# Substitutions in a minibinder against a Roseibium Hpt domain-containing protein

Target: MSLSKLDVLIAHHCETLKEMMNELTKLYRQGSSSGLPDAHTMGVLHKIKGSSGTIGFMNVNAAAASLEALLQASAANGWERDAYRCEIEKHLMSLENLVREIRPEQSSLFGRKI

Starting binder: SSSSEEEKELKELIAEALSVLIELRIEEAKESGVSPEKIAEFKKSARKFLDDLRNEKDPEELIIEVLSKISDAFDYVAGKN

Predicted complex (target, then binder):
């Protein structure tokens, strides 16, 4: 049984997600001391969310969506003290753990006959 | 030269894999009862994303963007807002 071209793309995207997650973490920490994440940081998160959903990594998609929603709610209600920061960091850690352990077989599309 | 050929081969592999993803999304939309008109809109958007990828000099940078755009386009036409 050979890997399909889709399976190869899925495997390739696992490595891309790891790279993007590292970038997201760096951007968040560089900008997080006193302010909300900038548009570039939010854009990286959006791409992690959207791309993971398209390629069938639904747990990563859900975790990225939860973090995005929390950051958007924080921005809409005004950035408040450490209460939001703690919850954001919990969500960021959860997403990071999922991406660190990501495997192609976790995609709902992996191994699909076409 | 050798590097250029490897990039061309990767780009074609990516485009072919994305075509499969798009067809799977089309079948999902049909099974979910999405109108033929909305499916045609999605096909048109997806064709453009594939064309953009094929014209891109550095396709690896574009893959995540295309995957994200496919997500946005599908959510729009399938009513998953």
């Amino acid at each position: 049984m050979s890997l399909s071209k889709l399976d190869v793309l899925i495997a390739h995207h696992c490595e891309t997600l790891k790279e993007m997650m590292n970038e997201l973490t760096k951007l968040y920490r560089q900008g997080s001391s006193s302010g909300l994440p900038d548009a570039h940081t939010m854009g990286v998160l959006h791409k992690i969310k959207g791309s993971s959903g398209t390629i069938g990594f639904m747990n990563v998609n859900a975790a990225a969506a939860s973090l995005e929603a929390l950051l958007q709610a924080s921005a809409a209600n005004g950035w408040e003290r450490d209460a939001y920061r703690c919850e954001i960091e919990k969500h960021l850690m959860s997403l990071e753990n999922l991406v660190r352990e990501i495997r192609p077989e976790q995609s709902s599309l992996f191994g699909r006959k076409i | 030269s050798s590097s250029s050929e490897e990039e061309k081969e990767l780009k074609e592999l990516i485009a072919e894999a994305l075509s499969v993803l798009i067809e799977l999304r089309i079948e999902e939309a049909k099974e979910s009862g999405v109108s033929p008109e909305k499916i045609a809109e999605f096909k048109k958007s997806a064709r453009k994303f594939l064309d953009d990828l094929r014209n891109e000099k550095d396709p690896e940078e574009l893959i995540i963007e295309v995957l994200s755009k496919i997500s946005d386009a599908f959510d729009y036409v399938a009513g998953k807002n």

All structures and binding changes here are computed, not measured.

## Alanine 17 to tyrosine, valine 20 to phenylalanine

Is the binder predicted to bind better or worse after these substitutions? Far worse. In its first helix, Ala17 originally meets target Lys5 and Leu9, and Val20 meets target Leu6 and Ile114. Two aromatic rings may overcrowd this patch, though the mutant cannot be placed reliably. The starting design remains the incumbent, the design each mutant is built on and must beat for its substitutions to be kept.

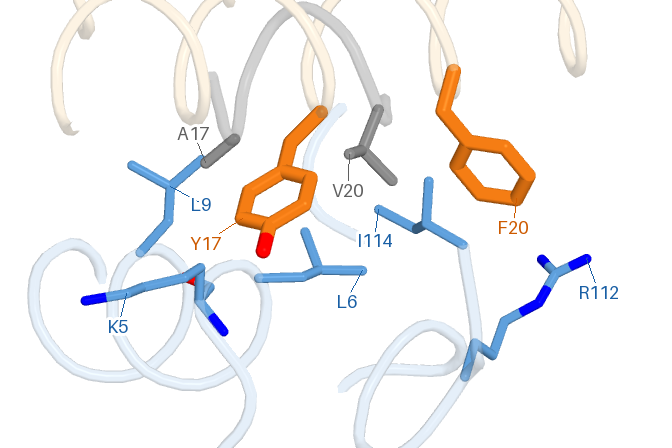
Binder Tyr17 and Phe20 (orange, old side chains gray) with target Lys5, Leu6, Leu9 and Ile114 (blue). Only one of the repeated predictions is pictured each time, with dashes for its possible hydrogen bonds; only those that persist from model to model count as bonds in the text.

## Leucine 67 to glycine, serine 71 to leucine

Does this pair leave predicted binding better or worse than the incumbent's? Far worse. In the binder's third helix, Leu67 lies against target His13, Ser51, Thr54 and Ile55, and Ser71 against target Gly50. The new arrangement is uncertain, but glycine probably leaves a hollow while leucine adds bulk in a tight spot.

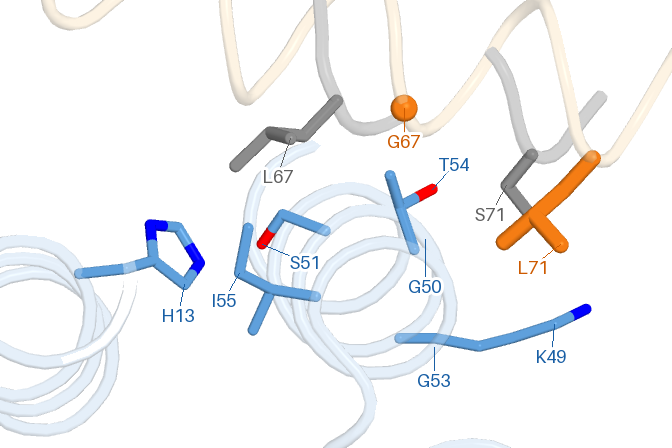
Binder Gly67 and Leu71 with target His13, Gly50, Ser51 and Thr54.

## Leucine 24 to serine, glutamate 60 to aspartate, leucine 67 to glutamate

Predicted gain, loss or no change? A large loss. Binder Leu24 normally touches target Arg112, and binder Glu60 touches target His12. No dependable complex emerges, though burying a charge in place of binder Leu67 is a plausible cost.

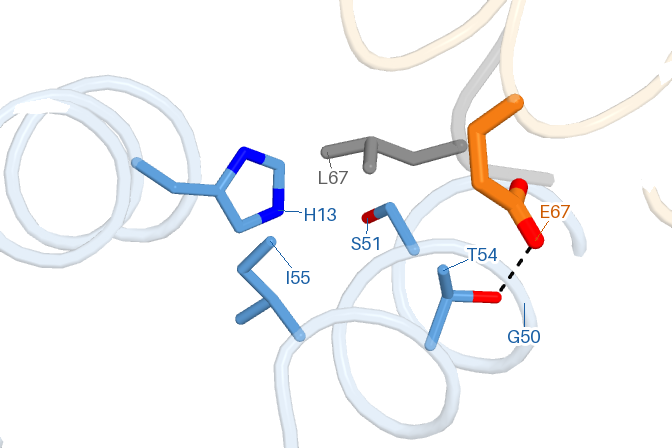
Binder Glu67 with target His13, Ser51, Thr54 and Ile55.

## Serine 68 to lysine, aspartate 72 to tyrosine

In the model, do these substitutions tighten or loosen the complex? They loosen it. Binder Ser68 rests against target Lys47, and binder Asp72 hydrogen-bonds to target His46. The mutant's placement is unclear, but lysine could repel its like-charged neighbor, and tyrosine could break that bond.

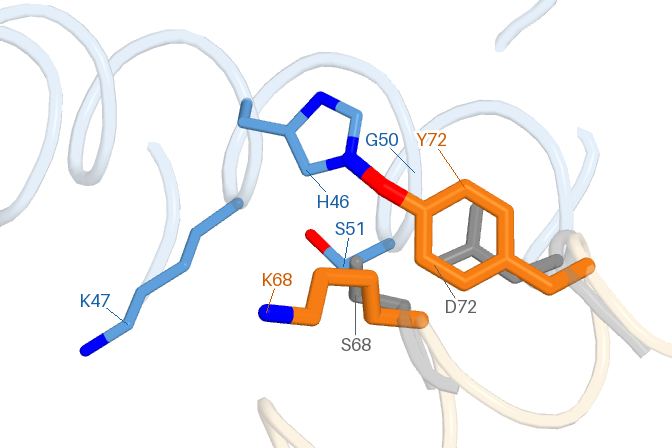
Binder Lys68 and Tyr72 with target His46 and Lys47.

## Isoleucine 70 to leucine, serine 71 to threonine

Would this pair be expected to make binding worse or better? Worse. Binder Ile70 leans on target Thr54, and binder Ser71 forms a backbone hydrogen bond to it. Threonine's extra methyl may crowd target Gly50, although no trustworthy arrangement confirms this.

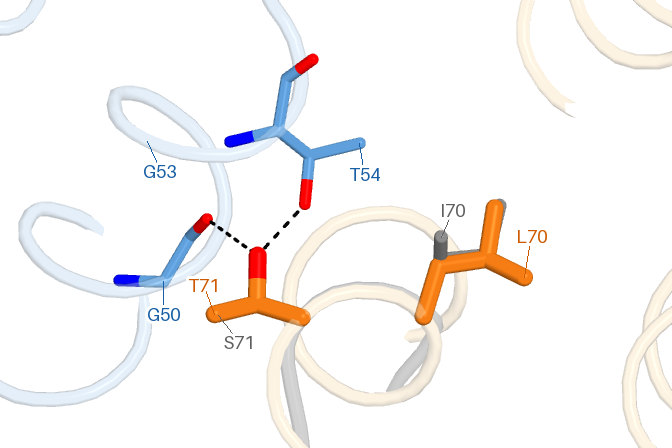
Binder Leu70 and Thr71 with target Gly50 and Thr54.

## Isoleucine 63 to valine, serine 68 to alanine

Is this mutant predicted to bind better or worse? Neither; it should be similar. Binder Ile63 only grazes target Leu9 and His12, and valine still grazes Leu9. Binder Ala68 keeps target Lys47 and adds Gly50, so serine's hydroxyl seems dispensable.

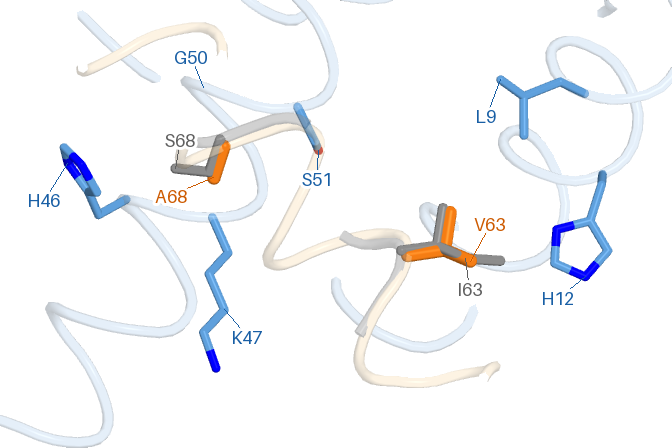
Binder Val63 and Ala68 with target Leu9, His12, Lys47 and Gly50.

## Leucine 13 to phenylalanine, glutamate 16 to proline, leucine 24 to isoleucine

Do these leave modelled binding better or worse than the incumbent's? Neither; it looks about equal. Binder Phe13 adds target Lys5 to Val8, and binder Ile24 adds target Leu109 and Ile114 to Arg112. However, proline forfeits the salt bridge to target Lys5, and binder Ile64 loses target His13. These effects may cancel.

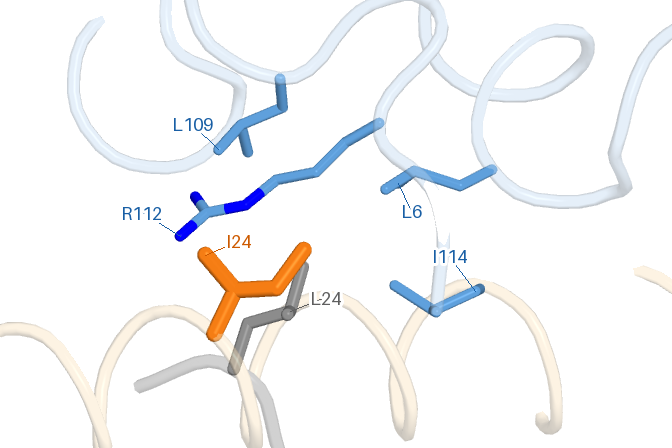
Binder Ile24 with target Leu109, Arg112 and Ile114.

## Leucine 13 to isoleucine, arginine 25 to asparagine, isoleucine 64 to asparagine

Gain, loss or no change in the prediction? A loss. Binder Ile64 spans target His13, Thr16, Met20, Lys47 and Ser51, whereas polar asparagine retains only Thr16 and Met20, a likely cost. Binder Asn25 also gives up arginine's hydrogen bond to the target's Gly53 backbone, and binder Ile13 trades target Val8 for Lys5.

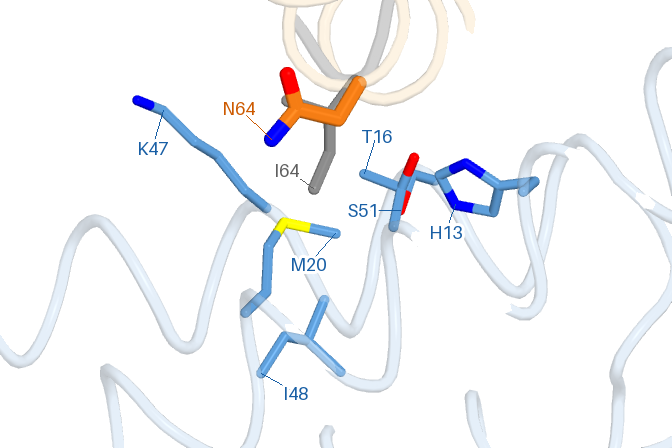
Binder Asn64 with target His13, Thr16, Met20, Lys47 and Ser51.

## Serine 68 to alanine, isoleucine 70 to leucine

Does this pair tighten or loosen the modelled complex? Neither; it is essentially unchanged. Binder Ala68 still meets target Lys47, and binder Leu70 still meets target Thr54. Leucine's acceptance here suggests that threonine at binder position 71 caused the earlier loss.

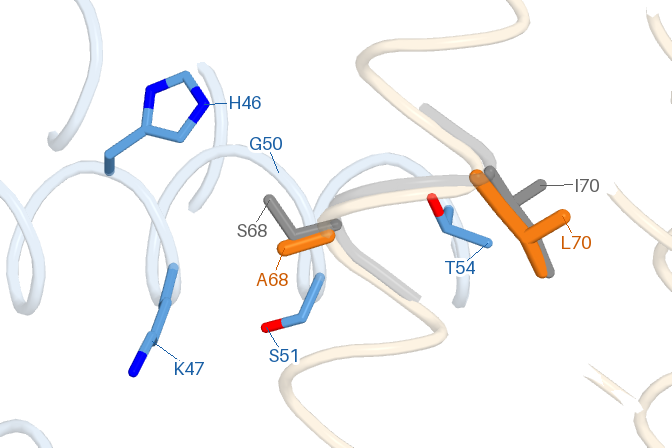
Binder Ala68 and Leu70 with target Lys47 and Thr54.

## Leucine 21 to isoleucine, serine 68 to alanine

Would these be expected to make binding worse or better? Better. Binder Ile21 keeps target Leu6 and exchanges Thr54 for the more hydrophobic Leu109, while binder Ala68 adds target Gly50. Alanine has appeared only in neutral mutants until now, so isoleucine may be the contributor, though neither is tested alone. Both enter the incumbent.

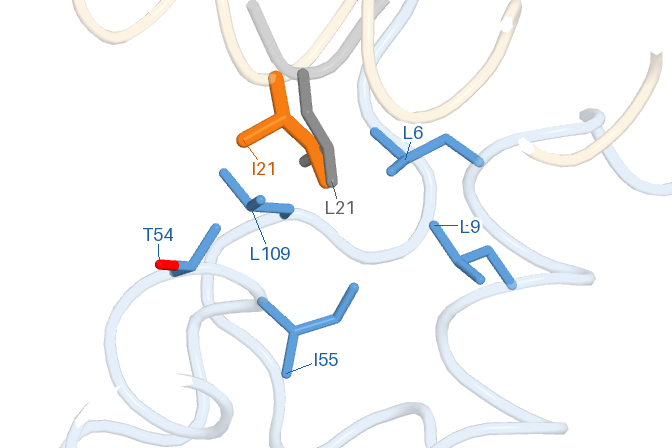
Binder Ile21 with target Leu6, Thr54 and Leu109.

## Leucine 18 to glutamate, valine 20 to threonine, leucine 67 to methionine

Better or worse predicted binding after these substitutions? Worse, apparently. Binder Glu18 abandons target Leu9, a poor partner for a charge. Binder Met67 reaches that leucine but loses target His13 and Ile55, while binder Thr20 adds target Leu6. The lost hydrophobic packing may outweigh the additions.

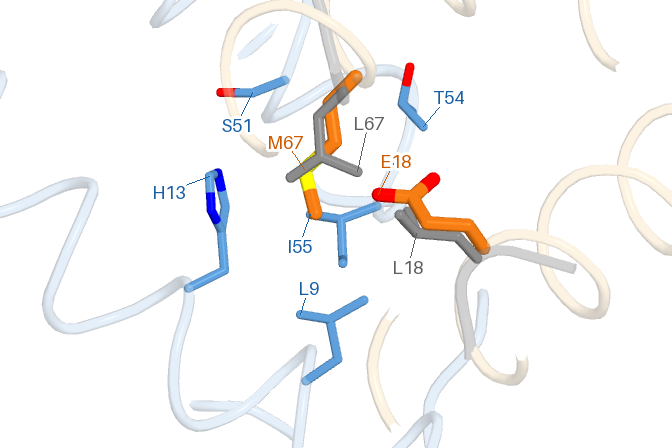
Binder Glu18 and Met67 with target Leu9, His13 and Ile55.

## Leucine 13 to phenylalanine, glutamate 27 to lysine

Does this pair leave computed binding better or worse than the incumbent's? Better. Binder Phe13 touches target Lys5 and Val8, as leucine does in the incumbent, and binder position 27 has no consistent partner before or after. The ring may cover more surface, but the contacts do not explain the gain, and binder Leu67 even loses target Ile55. Both substitutions are kept.

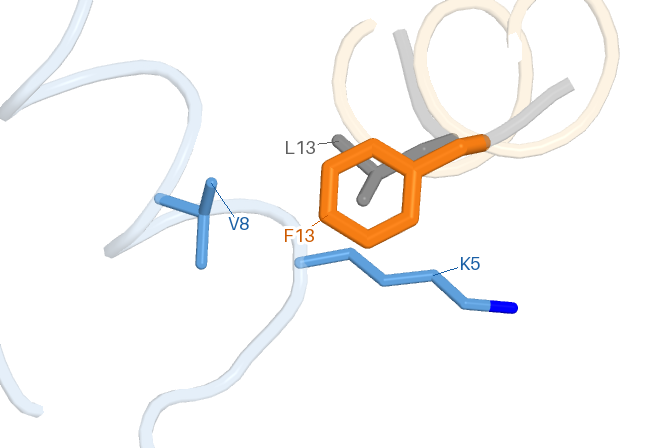
Binder Phe13 with target Lys5 and Val8.

## Arginine 25 to lysine, glutamate 56 to serine, glutamate 65 to aspartate

Predicted gain, loss or no change? A gain. Binder Asp65 preserves the salt bridge to target Lys47, and binder Leu67 recovers target Ile55. Yet binder Lys25 surrenders arginine's hydrogen bonds to the target's Gly53 and Thr54 backbone, and the binder's loop position 56 stays out of steady contact. The cause is unclear, but all three carry forward.

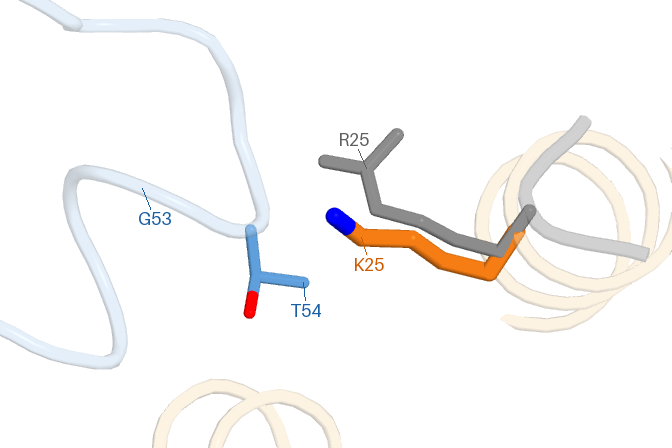
Binder Lys25 with target Gly53 and Thr54.

## Phenylalanine 13 to leucine, alanine 17 to valine, valine 20 to leucine

In the model, do these tighten or loosen the complex? They loosen it greatly. Binder Val17 adds target Leu6 and binder Leu20 keeps target Ile114, but binder Leu13, Leu18 and Ile64 lose target Val8, Leu9 and His13, respectively. Extra bulk at binder positions 17 and 20 may wedge the helices apart.

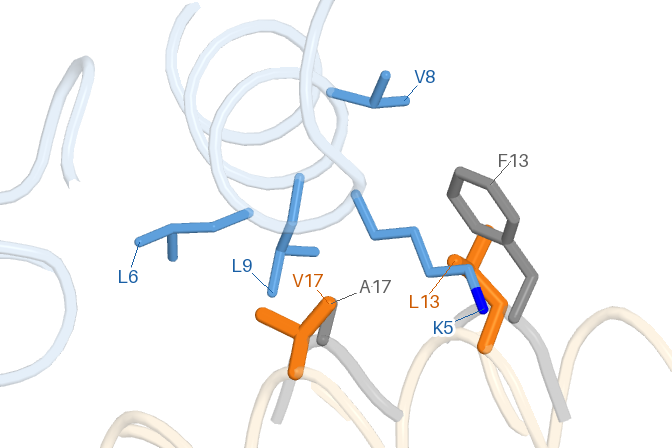
Binder Leu13 and Val17 with target Lys5, Leu6, Val8 and Leu9.

## Leucine 24 to glutamate, serine 71 to phenylalanine

Would this pair be expected to make binding worse or better? Far worse. Binder Glu24 turns a glancing contact with target Arg112 into a salt bridge, and binder Phe71 extends beyond target Gly50 to Gly53 and Asn61. However, binder Leu67 loses target Ile55, perhaps because the ring displaces its helix. More contacts need not mean a better fit.

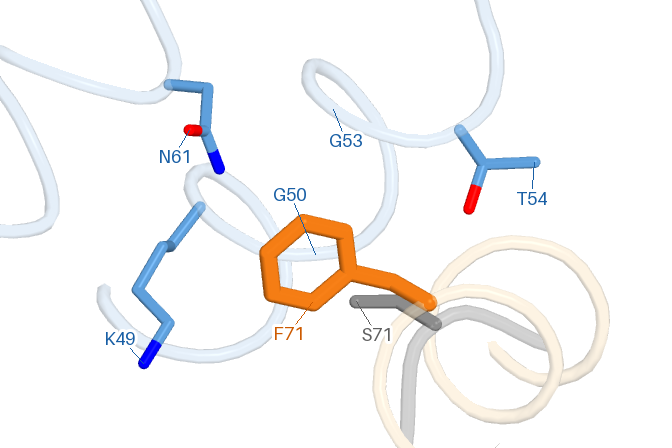
Binder Phe71 with target Gly50, Gly53 and Asn61.

## Lysine 25 to tyrosine, glutamate 60 to glutamine

Is the binder predicted to bind better or worse after these substitutions? Far worse. Binder Tyr25 settles against target Thr54, which lysine only brushes, and binder Gln60 skims target His12 as glutamate does. Binder Ile64 loses target His13, but these small shifts hardly explain so large a drop.

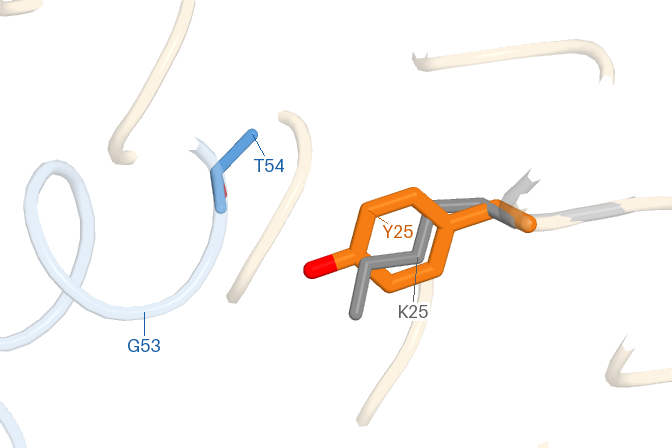
Binder Tyr25 with target Gly53 and Thr54.

## What the predictions favor

The last incumbent is the best design, predicted to bind far better than the start through a confidently modelled interface. It carries Phe13, Ile21, Lys25, Lys27, Ser56, Asp65 and Ala68.

Final binder: SSSSEEEKELKEFIAEALSVIIELKIKEAKESGVSPEKIAEFKKSARKFLDDLRNSKDPEELIIDVLAKISDAFDYVAGKN

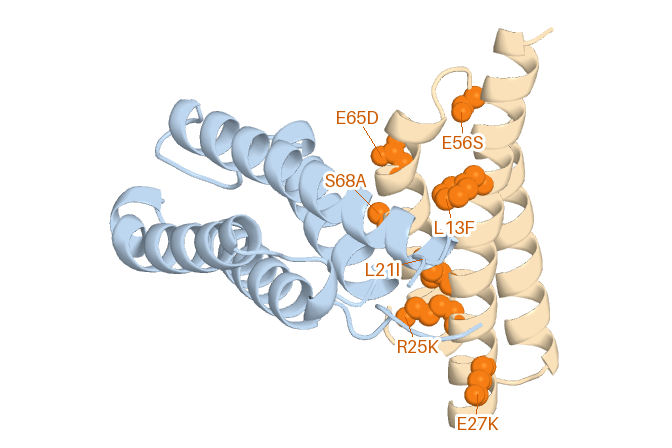
The final complex, with the target pale blue, the binder pale orange and substituted side chains as orange spheres.

The predictions favor hydrophobic side chains along the binder's first helix: Phe13, Leu18 and Ile21 cover target Lys5, Leu6, Val8 and Leu9, while Ala17 and Val20 stay compact. In the third helix, binder Ile64 meets target His13, Thr16, Met20 and Lys47, and binder Leu67 meets target His13, Ser51, Thr54 and Ile55. Small residues suit binder positions 68 and 71, beside target Lys47 and Gly50. Acidic binder Glu16, Asp65 and Asp72 complement target Lys5, Lys47 and His46, respectively.

The predictions disfavor enlarging binder positions 17, 20 or 71, putting lysine at 68, or making 18, 24, 64 or 67 polar. Because every mutant combines substitutions, these preferences remain inferences.